The binder covers a patch of loops and helices on an OmpA-like domain-containing protein from Gammaproteobacteria, a surface that mixes charged, polar and nonpolar side chains.

Target sequence: MIAKPLKPSRLFIGLLLTLLLAGCQTPPAPQKGLSAEQVAALQQQGFQLGDEGWELGLSSKVLFGNNVDSIDPSSRGEVERIGHALLAVGIDKLRLEGHTDSYGDAGYNQQLSVRRAQSVAQVLAGIGMPRGNLEVIGRGMQRPVADNSSAAGRMENRRVSIIVPAE

The starting design is a 65-residue minibinder: QDPKAEFDRMSDYQQRELLRFLQRMIDILGYRRRRRGGRSNEEEDLALDDYITRYDYLKHLYDQQ

In silico complex, binder last:
Amino acid sequence: MIAKPLKPSRLFIGLLLTLLLAGCQTPPAPQKGLSAEQVAALQQQGFQLGDEGWELGLSSKVLFGNNVDSIDPSSRGEVERIGHALLAVGIDKLRLEGHTDSYGDAGYNQQLSVRRAQSVAQVLAGIGMPRGNLEVIGRGMQRPVADNSSAAGRMENRRVSIIVPAE
Amino acid sequence: QDPKAEFDRMSDYQQRELLRFLQRMIDILGYRRRRRGGRSNEEEDLALDDYITRYDYLKHLYDQQ
């Protein structure tokens, strides 16, 4: 009699569906650095790759003008523009580090550096970055990038850094 | 030099006069920077930022008394 129920295709269909489901359940690519689109956006905004991730230093003169720790109105727009560019490529987890020069005492400079980084964080939160994704660190005068004995070096040290942390 | 130690040795009158001088320099150099429109004057810009930094710290000390 003819072997009519031998339909190997039923077994292969079951196996194929299993393979398709396994393929559809393929884990996301291993977590890595940033996408090419994200890197391009960072470079376009002037971020540079450093030891702790992509970093952009914002001069305290530009950010605060004559104010102690409140963002100058003309600079708010620039911070918002940077923030929007990051959000547009899915970057919304940042570290904000305040830095001072060496004038004054360490305790004052620590507190000032925290307040200045917080002011930048408030602007970024205001455009939609989740507050829990914004890490604020005051570094005071502990991490100079230039010589504090010259006026030019002091200006370079007075900054707020936006860091996209390395993962 | 220790700017806190220098400031603490001043009389209240001397402290207020120093703060007033720094504020005046900030106002003058800030006005000149705005009038330049974007032209660079590195020496004045560096001095202005230093005056602001000094004023902010010394005002903090004064207000703590």

All structures and binding changes here are computed, not measured. Among the residues discussed, those numbered 61 or higher belong to the target and the rest to the binder, which makes most of its contacts through its third helix.

## Variant 1

The binder's D49 rests against the target's K61 and M155, while D56 touches V68 and makes a backbone hydrogen bond to Y108. Would D49->S with D56->Y improve on the starting design?

No, the prediction is a large setback, with no reliable placement on the target. Neither swap can yet be blamed alone.

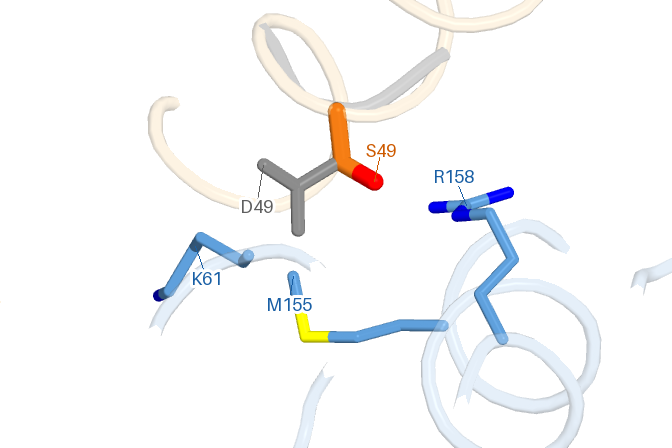
D49->S overlaid on the earlier pose, with the old side chain gray, the new one orange, and target residues K61, M155 and R158 blue. Dashes in these pictures mark polar contacts in a single prediction; the discussion ignores those that don't recur across predictions.

## Variant 2

I26, in the second helix, has no steady target contact, and D56 still meets V68 and Y108. Would I26->V with D56->Y strengthen the grip?

Yes, predicted binding strengthens, and this becomes the running best. Y56 stays against V68 without the Y108 bond, and R33 gains a hydrogen bond to N66. An aromatic ring plausibly suits nonpolar V68 better than aspartate does, though I26->V may contribute. D49->S now looks the likelier cause of the previous setback.

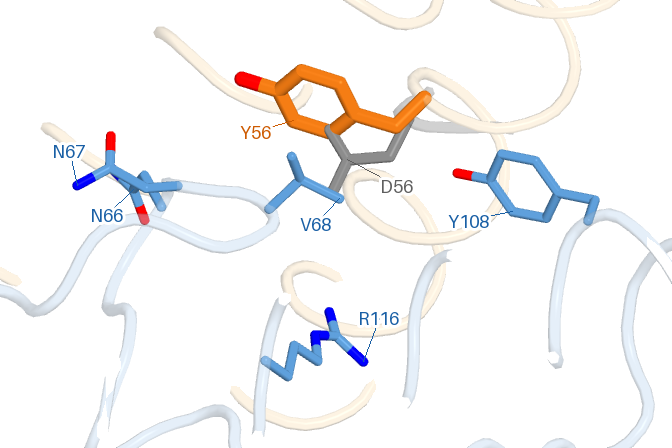
D56->Y beside target residues N66, N67, V68 and Y108.

## Variant 3

L48 grazes N66, D49 meets K61 and M155, and R54 leans on Y103. Is binding diminished by L48->K, D49->N and R54->A?

Yes, modelled binding is greatly diminished, and no dependable complex emerges. Removing an acid and adding a lysine near positive K61 may be unfavorable, but losing R54 could also matter.

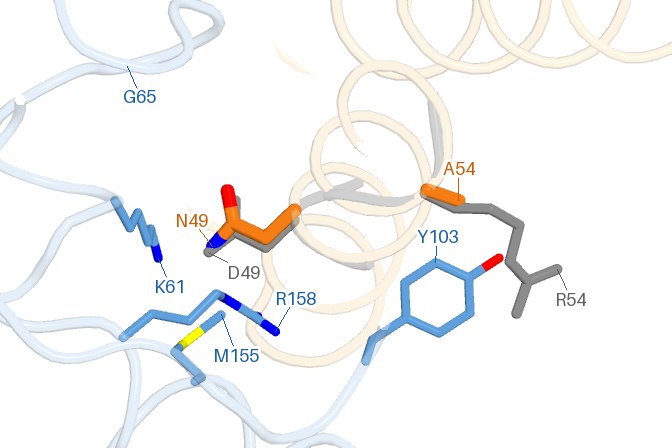
D49->N and R54->A overlaid on the earlier pose, near target residues K61, Y103, M155 and R158.

## Variant 4

L46 nestles against A151, A152 and M155, and T53 touches Y103. Would trading the running best for the L46->Y, T53->D variant help?

No, it is predicted to be far worse. Y46 keeps the same partners, while D53 forms salt bridges with R116 and R158 but sits near negative D101. That repulsion, or tyrosine's bulk, may outweigh the new bridges.

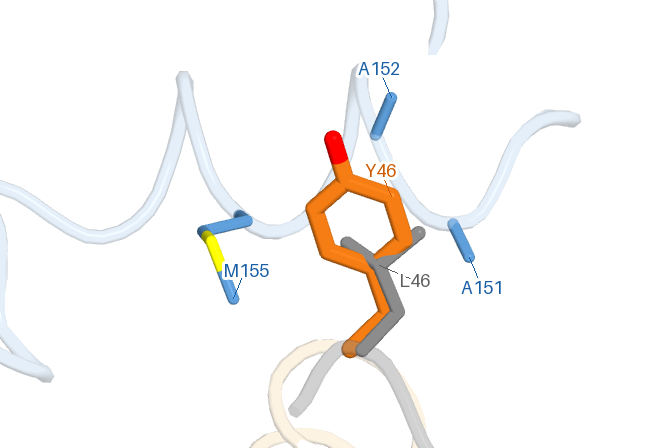
L46->Y beside target residues A151, A152 and M155.

## Variant 5

L48 only brushes N66, whereas D50 forms salt bridges with R154 and R158, close to the like-charged D101. Would L48->M with D50->N tighten the hold?

No, the computed hold is much weaker, with no trustworthy pose. Asparagine resembles aspartate in shape but lacks its charge, so lost attraction to the arginines is a likely cause.

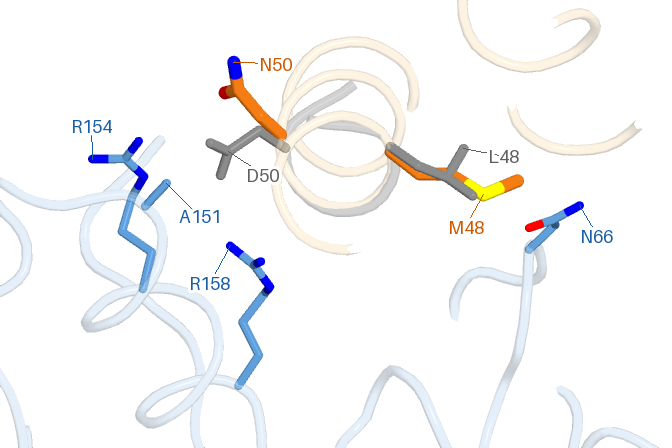
D50->N and L48->M overlaid on the earlier pose, near target residues N66, R154 and R158.

## Variant 6

Y57 lies along Y103, G104, D105 and Y108, hydrogen bonding to D105. L46 covers the patch around A151, and L48 skims N66. Do L46->I, L48->F and Y57->E diminish binding?

Yes, severely in the prediction, which leaves the binder's position uncertain. Glutamate probably sacrifices the ring's broad contact and repels D105, although the other swaps cannot be cleared.

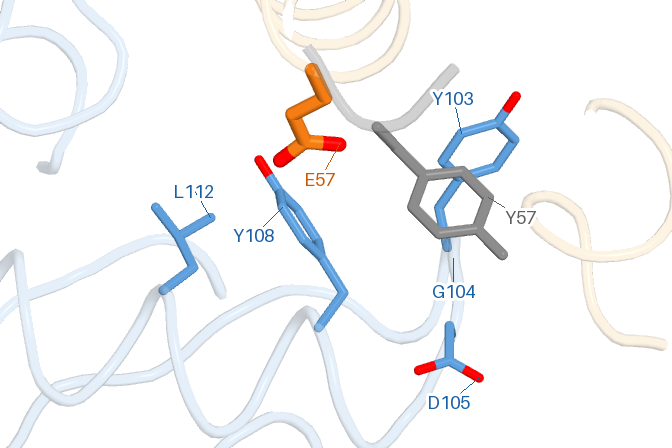
Y57->E beside target residues Y103, G104, D105 and Y108.

## Variant 7

L46 sits on its nonpolar patch, D50 pairs with R154 and R158, and T53 meets Y103. Would L46->Y, D50->M and T53->Q improve the design?

No, the model shows a major setback and settles on no convincing arrangement. Methionine cannot form salt bridges, which again suggests that the charge at position 50 matters.

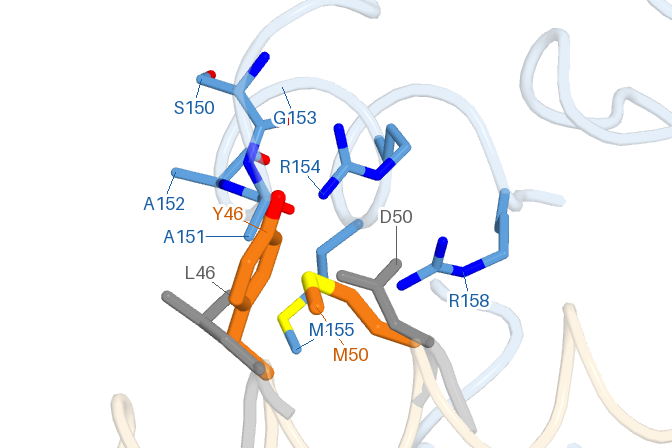
L46->Y and D50->M overlaid on the earlier pose, near target residues A151, R154, M155 and R158.

## Variant 8

F21 makes no lasting target contact, D49 touches K61 and M155, and H60 rests on Y108. Would F21->Y, D49->F and H60->Y strengthen binding?

No, expected binding falls sharply, without a credible pose. A bulky, uncharged ring may be a poor substitute for aspartate beside K61.

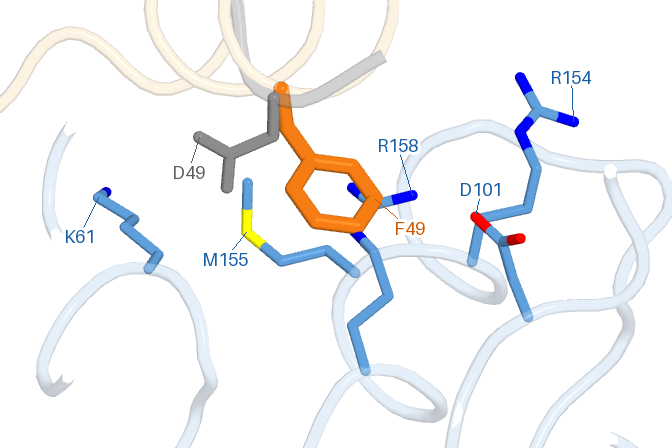
D49->F overlaid on the earlier pose, near target residues K61, M155 and R158.

## Variant 9

Y56 covers V68, Y57 spans the Y103 loop, and H60 contacts Y108. Is binding diminished in the Y56->M, Y57->Q, H60->N variant?

Yes, predicted binding drops steeply, and the binder cannot be placed reliably. Removing these rings together probably strips away too much packing surface.

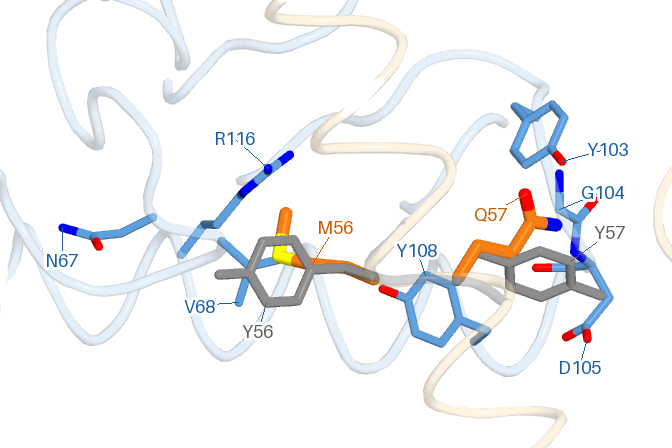
Y57->Q and Y56->M overlaid on the earlier pose, near target residues V68, Y103, D105 and Y108.

## Variant 10

R33 hydrogen bonds to N66 near the similarly charged K61. T53 rests on Y103, which L58 just reaches. Would R33->E, T53->N and L58->I improve on the running best?

Yes, this is a predicted improvement, and all three swaps carry forward. E33 forms a salt bridge with K61, N53 hydrogen bonds to D101 and touches R158, and I58 still only grazes Y103. Elsewhere, D45 loses its bridge to K61, L48 settles against that lysine, and D49 gains a bridge to R158. Turning repulsion into attraction at position 33 is an appealing explanation, but that swap is not tested alone.

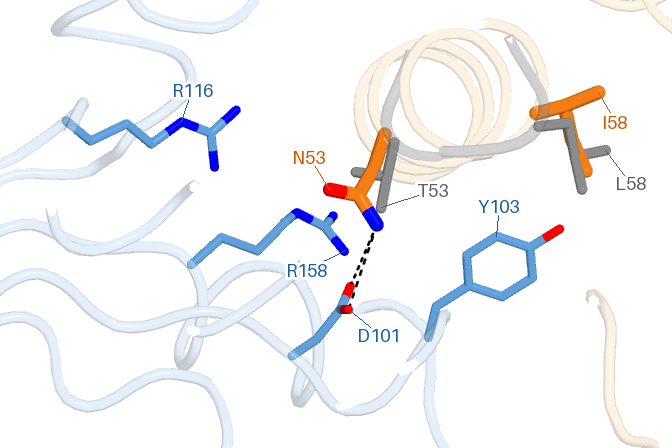
T53->N and L58->I beside target residues D101, Y103 and R158.

## Variant 11

D49 now bridges to R158 while touching K61 and M155, and D50 pairs with R154 and R158. Would D49->Q with D50->E firm up the grip?

No, the modelled grip weakens greatly. E50 keeps both bridges, but Q49 loses R158, the binder shifts, and L48, I52 and N53 lose contacts. The missing charge or the longer side chains may upset a close fit.

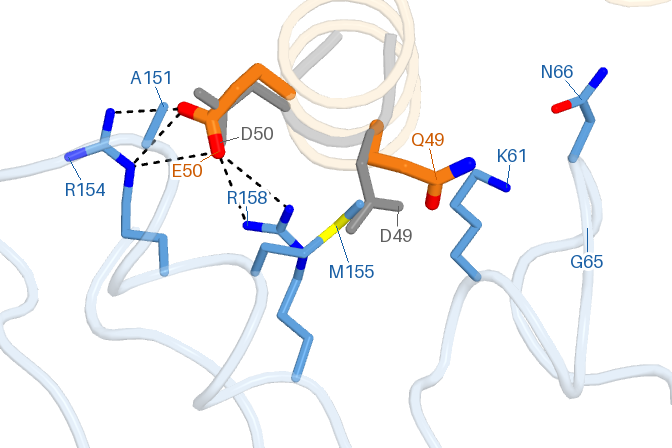
D49->Q and D50->E beside target residues K61, R154, M155 and R158.

## Variant 12

S40, in a loop, and E42 lack steady target contacts, while N53 engages D101 and R158. Is binding reduced by S40->N, E42->G and N53->T?

No, computed binding is about the same, and the running best stays. T53 gives up the D101 bond but touches Y103 and R158, suggesting that this bond is dispensable.

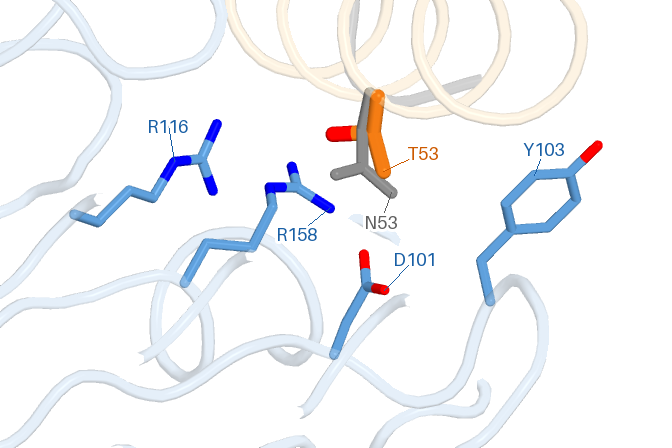
N53->T beside target residues D101, Y103 and R158.

## Variant 13

D50 holds R154 and R158, and N53 bonds to D101. Would adopting D50->Q and N53->S be an improvement?

No, the predicted loss is large. Q50 makes only a hydrogen bond to R154, S53 scarcely reaches the target, and D49 loses packing against K61 and R158. Lost salt bridges and a looser fit probably both contribute.

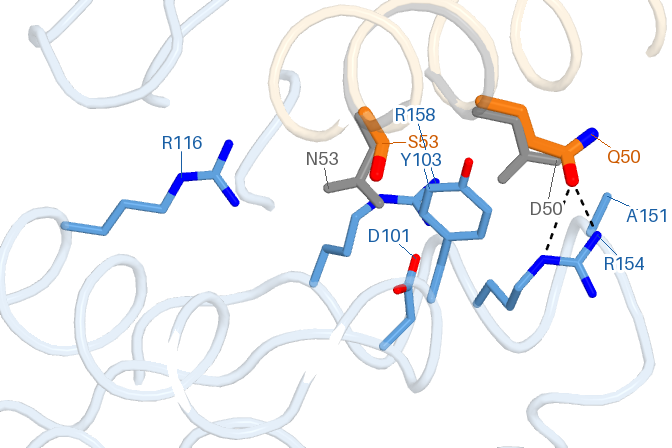
D50->Q and N53->S beside target residues D101, R154 and R158.

## Variant 14

In the first helix, P3 touches Y103 and K4 brushes D105, while in the third, N53 meets D101 and R158. Would P3->A, K4->G and N53->P strengthen the hold?

No, it is predicted to weaken drastically. A3 retains Y103, G4 has no steady contact, and P53 touches R158 without bonding to D101. Since that bond seemed dispensable, the contacts explain little. Proline and glycine may instead destabilize their helices.

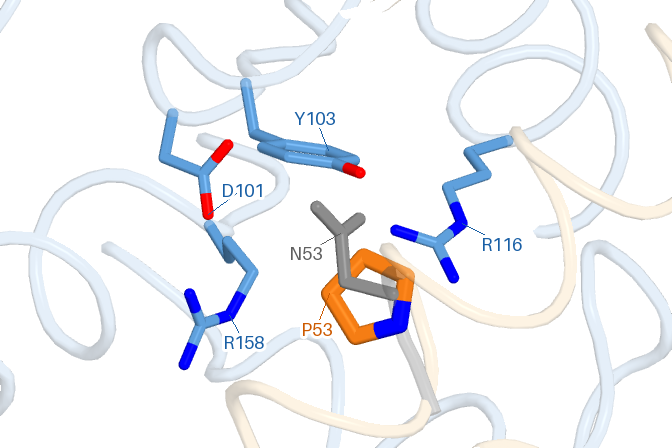
N53->P beside target residues D101, Y103 and R158.

## Variant 15

E33 pairs with K61, and E42 has no regular target partner. Y56 now lies against N67 and V68 and hydrogen bonds to the backbone of N66. Do E33->A, E42->K and Y56->P diminish binding?

Yes, modelled binding is far weaker, and no pose is dependable. Likely causes include losing the K61 bridge and replacing a well-packed ring with helix-breaking proline.

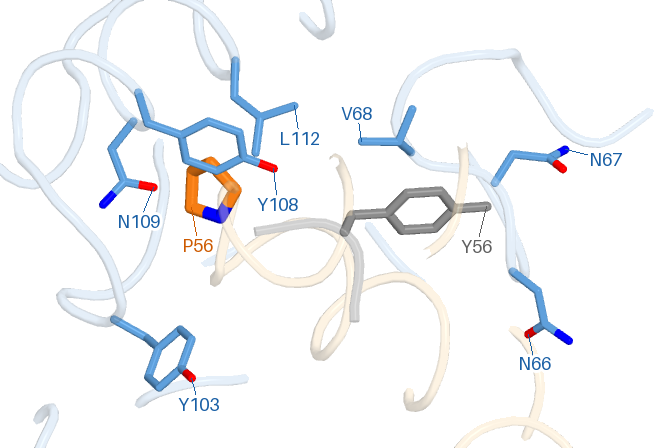
Y56->P overlaid on the earlier pose, near target residues N66, N67 and V68.

## Variant 16

L46 contacts A151, A152 and M155, and Y56 lines the loop from N66 to V68. Would L46->D with Y56->W improve on the running best?

No, the prediction is a lateral move, so neither swap is kept. W56 preserves tyrosine's contacts, and D46 keeps the alanines but loses M155. Both positions may have some latitude, or the effects may cancel.

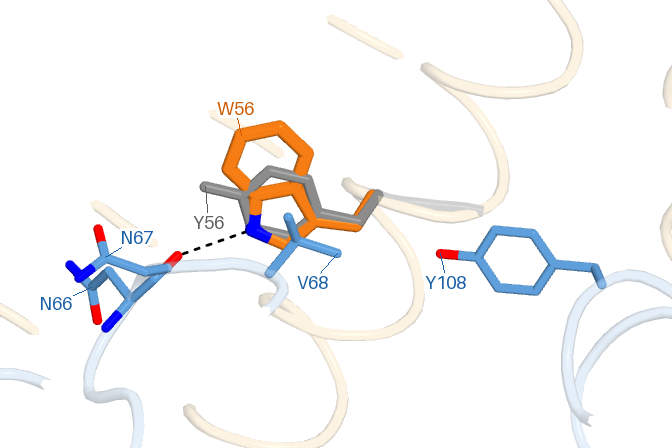
Y56->W beside target residues N66, N67 and V68.

## What the target wants

The overall best is variant 10, which carries I26->V, R33->E, T53->N, D56->Y and L58->I. Its interface is modelled with confidence, and it is predicted to bind far better than the start.

Its sequence: QDPKAEFDRMSDYQQRELLRFLQRMVDILGYRERRRGGRSNEEEDLALDDYINRYYYIKHLYDQQ

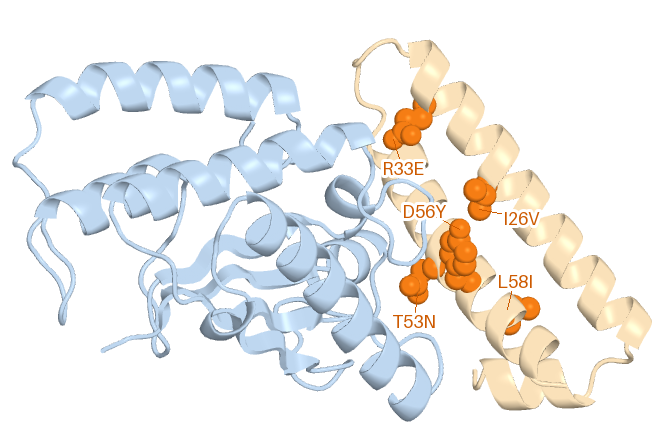
The final complex, with the target pale blue, the binder pale orange, and side chains that differ from the start as orange spheres.

The predictions favor acids facing the target's positive residues: aspartates at binder positions 49 and 50 for the R154 and R158 pair, and glutamate at 33 for K61. Every variant that alters 49 or 50 fares far worse, though always with accompanying swaps.

They also favor rings farther along the helix: tyrosine or tryptophan at 56 against V68, tyrosine at 57 along the Y103 loop, and histidine retained at 60 against Y108. Asparagine or threonine suits position 53, and leucine serves at 46, where aspartate may be tolerated. The predictions argue against neutralizing or lengthening the central aspartates, stripping away the rings, adding acids beside the target's D101 or D105, and putting proline in the binding helix.